The starting design was a 120-residue nanobody, modelled against a patch of strands and loops on the HutD protein of Gordonia westfalica.

Target sequence: MSTMTHRVTRLRDIAETPWRNGAGRTRRIATVGGDDGPDWTLSLANIDATGPFSTFDGLERVALVVGADPLILTVDGDARHLDSLDRVRFAGESVVDATLTRGPTMLLNLMVRRDAGTGELTLQHTHGDAVLDAVEGAAWVLLSGSLTVGGETLAPFDTLSLEQGRLDVSGDSVLARVTIRAPYSTPTVRN

Starting nanobody: QVQLQESGGGSVQAGGSLRLSCVASGSTSGIYVMDWYRQAPGKQRELVAGITSDGYIKYGDFVKGRFTISRDNAKNTVYLQMDSLKPEDTAVYYCAAIRRIGGKDYKRYWGHGTQVTVSS

Structure prediction before any mutation:
Amino acid sequence: MSTMTHRVTRLRDIAETPWRNGAGRTRRIATVGGDDGPDWTLSLANIDATGPFSTFDGLERVALVVGADPLILTVDGDARHLDSLDRVRFAGESVVDATLTRGPTMLLNLMVRRDAGTGELTLQHTHGDAVLDAVEGAAWVLLSGSLTVGGETLAPFDTLSLEQGRLDVSGDSVLARVTIRAPYSTPTVRN
Amino acid sequence: QVQLQESGGGSVQAGGSLRLSCVASGSTSGIYVMDWYRQAPGKQRELVAGITSDGYIKYGDFVKGRFTISRDNAKNTVYLQMDSLKPEDTAVYYCAAIRRIGGKDYKRYWGHGTQVTVSS
Repeated sequence: MSTMTHRVTRLRDIAETPWRNGAGRTRRIATVGGDDGPDWTLSLANIDATGPFSTFDGLERVALVVGADPLILTVDGDARHLDSLDRVRFAGESVVDATLTRGPTMLLNLMVRRDAGTGELTLQHTHGDAVLDAVEGAAWVLLSGSLTVGGETLAPFDTLSLEQGRLDVSGDSVLARVTIRAPYSTPTVRN
Repeated sequence: QVQLQESGGGSVQAGGSLRLSCVASGSTSGIYVMDWYRQAPGKQRELVAGITSDGYIKYGDFVKGRFTISRDNAKNTVYLQMDSLKPEDTAVYYCAAIRRIGGKDYKRYWGHGTQVTVSS
């Protein structure tokens, strides 16, 4: 009997939270806690209307456009056009507005406390039989196509997480790979 | 480098109408989005309506069909026709524009605002 170390999180099982300003809705896919609140969170936001984002002191944000339609994201007065699968990184303290130019869209948001590490959102493709691996944890959000792991088939925006090791998967897919890099990469001398 | 000048504000009784205009001048090439925002005392600024140069339109939920945005690209002008005005529409109305400055880089500009006052 083998012990499975992976987890599938189904988007359909996650409660949707409307934003206070009515401009969007959020599903929180993952929250990994520390003593004083989460070290990082991963969420899927439906952007229903042009409007501001909330600020989050002490966090860095990486946003990936995962809807089909673009938006203009204004960060501290500097605006950038984001097409599907474009990414942007910005401080949680930044004043941010989204402007819709074709219709509602969706963002995958990774927010990481600065003292907990550096977050990355990257695209990964699979074709047929493939191996996914993680050293200090990874998650994969299914953006398009299909992915099957351990007899379990993921639906769009379902998330596969793995703490460490290798995982056999199958399917032709586009995935958003989520990783958190530790806050320092050099040895620290104690005393 | 983009200047936005609002006009058409003023006072009106509830149920009345106003038409706001906003003219962009200066470096107007590449203005893609023109918006109207409003801000009442003690409240956050909120989107009223927005329109892109290729005709995509969005309204704030509170508008509920009472306002109509339109745009004349040749004149770099956006209009807001406001009908069935209510006292809660009392606010300073701001024009905003988003201009493409190169590639995917854009810049947002704000007008100085025009007062709309709706008396009961």

All structures and binding effects here are computed predictions, not experimental findings. Residues are numbered sequentially along each chain, without an antibody numbering scheme.

The nanobody's CDR3 lay along a target strand, with K104 and Y106 making backbone hydrogen bonds to HutD's H81 and A79. Binder residues Y32, V33 and I98 covered the surface around target I72, T99 and T101, while Y56 in CDR2 rested on a neighbouring loop. The binder's K104 and R108 formed salt bridges with target aspartates.

The first variant, D105T in CDR3, ranked far lower than the start. The aspartate had only grazed target A79 and R80, and the threonine variant could not be placed with confidence. Such light contacts did not explain so large a drop.

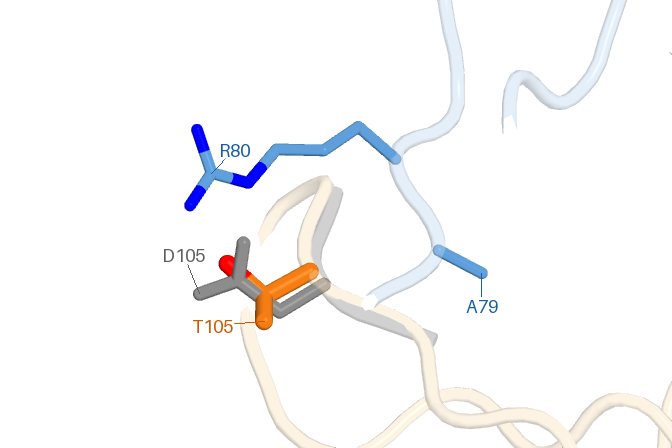
D105T beside target A79 and R80, with the old side chain in gray, the new one in orange and target residues in blue. Dashes in these pictures mark polar contacts in a single prediction; the discussion ignores those that don't recur across predictions.

I98L/R100E was less likely to bind, by the model. Binder I98 had sat against target I72 and T99, while R100 had no lasting partner. The pair reshaped a hydrophobic contact and reversed a charge in CDR3, and with no reliable pose, this variant could not show which mattered.

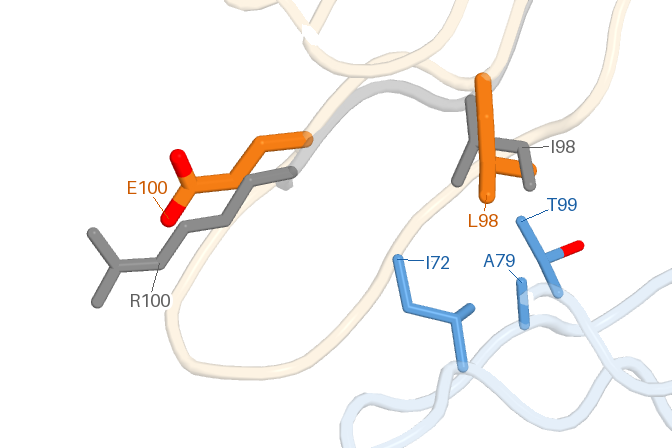
I98L/R100E with target I72, A79 and T99.

Y56V was predicted to bind much more weakly. The tyrosine had spread across the target loop from L100 to G103. No trustworthy pose emerged for valine, but its short, branched side chain probably could not cover the surface that a broad aromatic ring had.

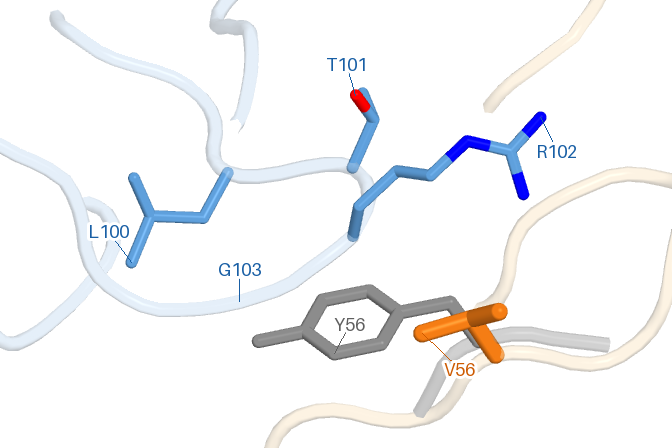
Y56V laid onto the earlier design's pose, with target L100, T101, R102 and G103.

The double substitution K104T/R108H was expected to hurt badly. Binder K104 had formed salt bridges with target D83 and D86, and R108 had paired with D97, hydrogen-bonded to T99 and leaned on T74. The variant's placement was uncertain. Threonine is neutral and histidine mostly so, which suggests that these target aspartates lost their charged partners, though the cost could not be divided between the two sites.

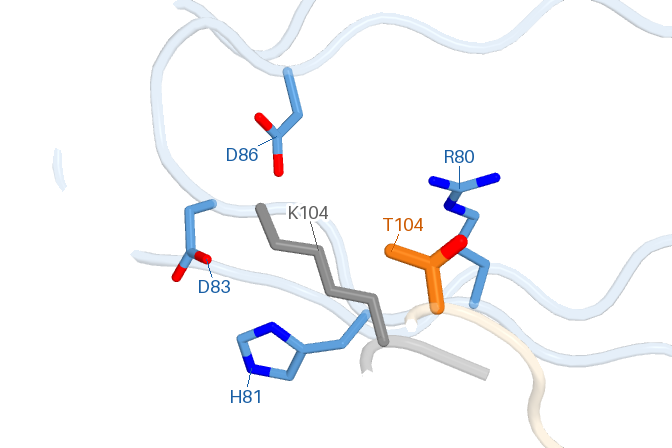
K104T on the earlier design's pose, near target R80, H81, D83 and D86.

With V33T/Y106L, the design ranked lower. Binder V33 had touched target T99, and Y106 had nestled against I72, A79 and H81. Threonine puts a hydroxyl where valine has a methyl, and leucine lacks tyrosine's flat face. Either might have loosened the packing, but the model offered no dependable pose to check.

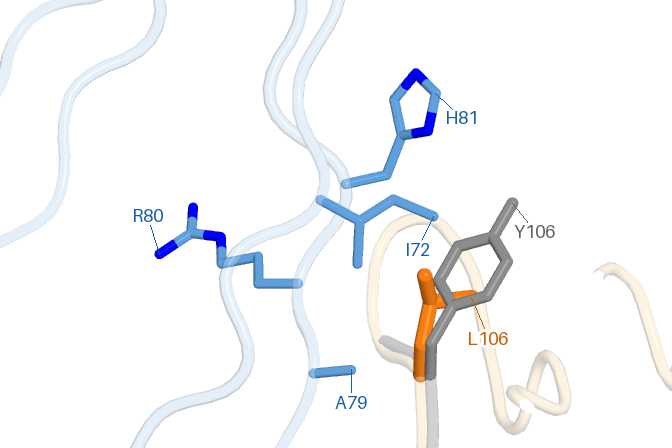
Y106L among target I72, A79, R80 and H81.

Y32D/D105H made binding far less likely, by the model, and left the pose unresolved. Binder Y32 had covered target I72 and T101, and a small, charged aspartate would seem a poor neighbour for isoleucine. Replacing binder D105 had already been costly on its own, however, so both substitutions may have contributed.

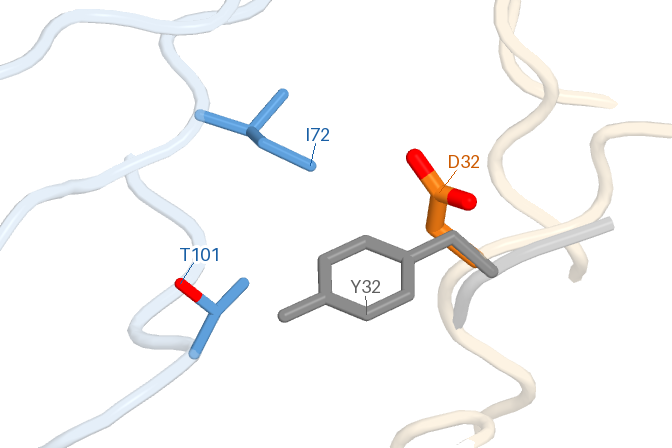
Y32D overlaid on the earlier design's pose, beside target I72 and T101.

K58N/G103P ranked far higher and replaced the start as the working design. In CDR2, K58 had made no steady contact, whereas N58 packed against target T50 and hydrogen-bonded to both T50 and the backbone of L100. Asparagine's short amide can donate and accept hydrogen bonds, which plausibly suited this site. Binder position 103 had no stable partner before or after, although proline may have stiffened CDR3. The gain belonged to the pair, and it came despite the loss of the salt bridge from binder R108 to target D97.

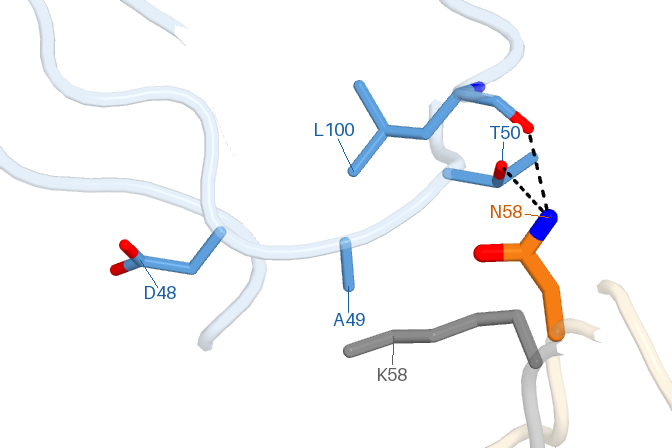
K58N with target D48, A49, T50 and L100.

Y32V/I98L was predicted to bind far more weakly than the new working design. Both original residues had pressed on target I72, with Y32 also reaching T101 and I98 reaching T99. The variant had no convincing pose, but a thinner hydrophobic cover over I72 was one possible cause.

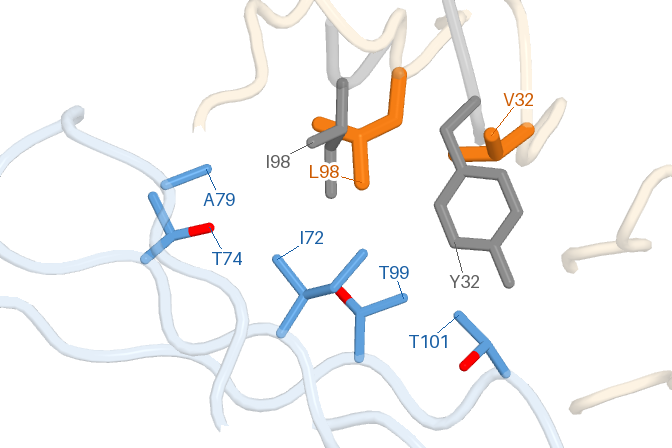
Y32V/I98L near target I72, T74, A79, T99 and T101.

I98L alone was predicted to bind more tightly, and it joined the working design. Leucine kept isoleucine's contacts with target I72 and T99. Elsewhere, binder D105 gained a salt bridge to target R80 and R108 recovered its bridge to D97, while Y106 stopped packing against target H81. Moving the side chain's branch point may have let CDR3 settle differently.

This result pointed to Y32V as the damaging half of the previous variant. It also cast suspicion on R100E, though less firmly, since I98L/R100E had been made before K58N/G103P was in place.

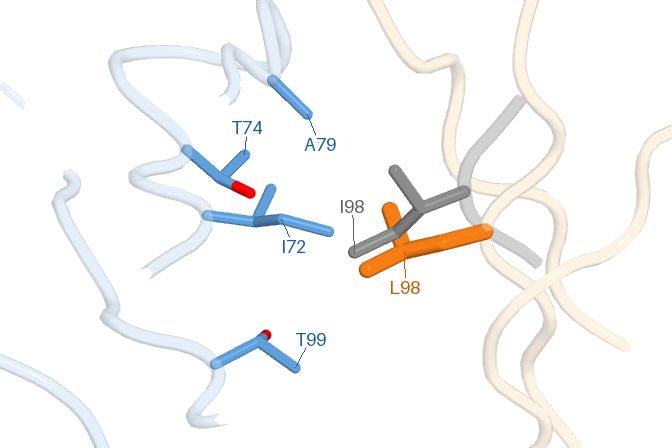
I98L beside target I72, T74, A79 and T99.

Y56T/K104Q ranked far below the updated working design and could not be positioned reliably. Binder Y56 had covered the target's L100 to G103 loop, while K104 had lain against H81 and paired with D83 and D86. Threonine gave up the ring and glutamine gave up the charge, and either loss could have accounted for the fall.

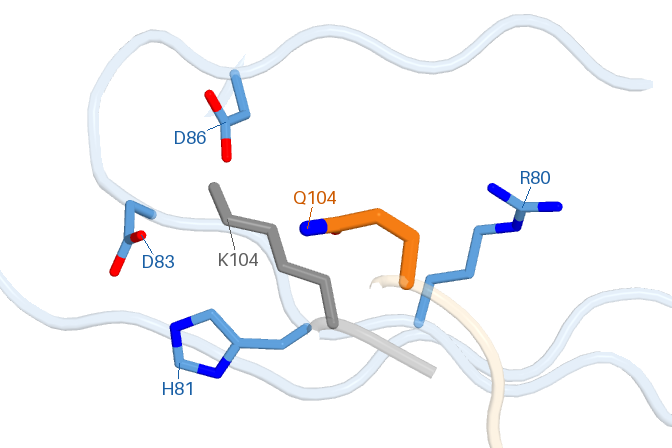
K104Q placed on the earlier design's pose, with target R80, H81, D83 and D86.

L98D/Y106F was much less likely to bind, by the model. Binder L98 and Y106 had both packed against target I72, and no clear pose remained. Phenylalanine keeps the ring and could in principle keep the backbone bond to target A79. A charge in the hydrophobic patch therefore seemed the likelier problem, although neither substitution was tried alone.

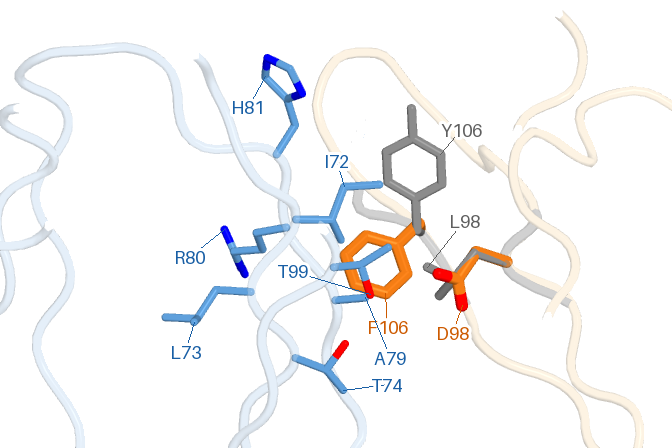
L98D/Y106F laid onto the earlier design's pose, with target residues including I72, A79, H81 and T99.

The model expected D54Y/L98F to hurt severely and settled on no firm pose. Binder D54 had lacked a steady target contact, while L98 had fitted against I72 and T99. Phenylalanine may have been too bulky there, but an effect of the new tyrosine in CDR2 could not be excluded.

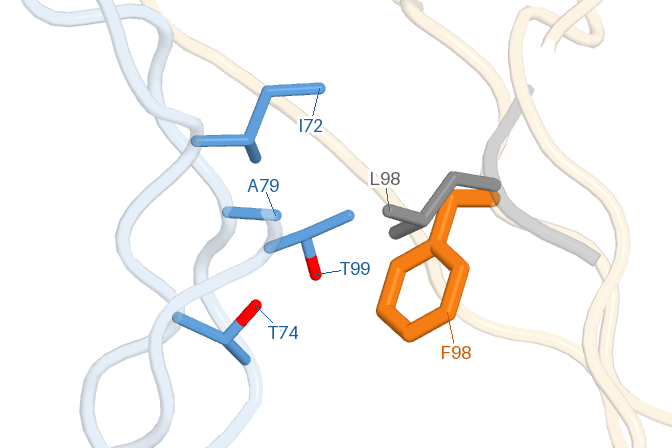
L98F on the earlier design's pose, near target I72, T74, A79 and T99.

N58I ranked lower. Isoleucine still reached the target, resting on A49 and L100, but it lost asparagine's contacts with T50 and the hydrogen bond to the L100 backbone. Hydrophobic packing apparently did not make up for those polar bonds, which supported a role for N58 in the earlier paired gain.

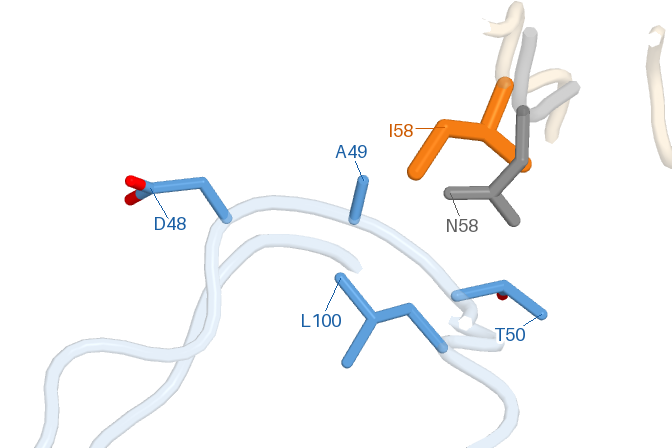
N58I among target D48, A49, T50 and L100.

For K104R, predicted binding was far weaker, with no reliable placement. The lysine had combined packing and a backbone bond at target H81 with salt bridges to D83 and D86. Arginine keeps the positive charge, so charge alone seemed insufficient. Its larger, flat guanidinium group may not have fitted where lysine's compact tip did.

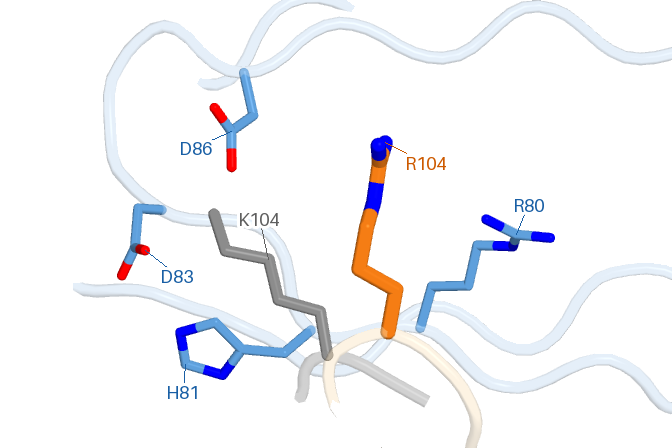
K104R overlaid on the earlier design's pose, beside target R80, H81, D83 and D86.

D105N/R108S ranked far lower. Binder D105 had paired with target R80, and R108 with D97 while also hydrogen-bonding to T99. The new contacts could not be read with confidence, but neutral side chains can form neither salt bridge, a plausible reason for the combined loss.

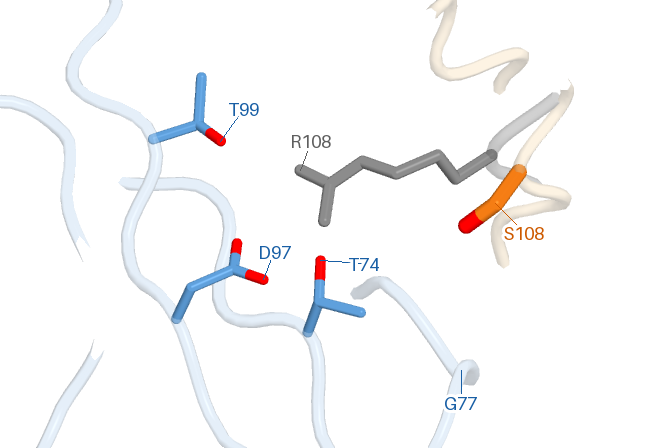
R108S placed on the earlier design's pose, with target T74, G77, D97 and T99.

The best design overall was K58N/I98L/G103P. It ranked far higher than the start, and its interface was predicted with moderate confidence.

Final nanobody: QVQLQESGGGSVQAGGSLRLSCVASGSTSGIYVMDWYRQAPGKQRELVAGITSDGYINYGDFVKGRFTISRDNAKNTVYLQMDSLKPEDTAVYYCAALRRIGPKDYKRYWGHGTQVTVSS

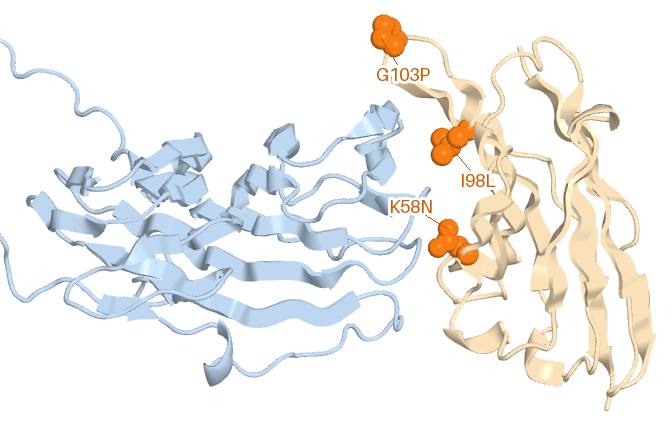
The whole final complex, with the target in pale blue, the binder in pale orange and side chains that differ from the start as orange spheres.

The predictions favored a binder that covered HutD's I72 and T99 with well-fitted hydrophobic side chains: leucine at 98, supported by Y32, V33 and Y106. In CDR2, they favored tyrosine at 56 across the target's L100 to G103 loop, and asparagine at 58 for hydrogen bonds to T50 and L100. Proline at binder position 103 accompanied that asparagine, though its own contribution was never isolated.

Along CDR3, the preferred arrangement combined backbone pairing to target A79 and H81 with matched charges: K104 facing target D83 and D86, D105 facing R80, and R108 facing D97. The clearest things to avoid were shrinking the binder's tyrosines at 32 or 56, putting isoleucine at 58 or threonine at 105, and replacing K104, even with arginine. Paired substitutions also argued, less directly, against charge or extra bulk at 98 and against giving up R108.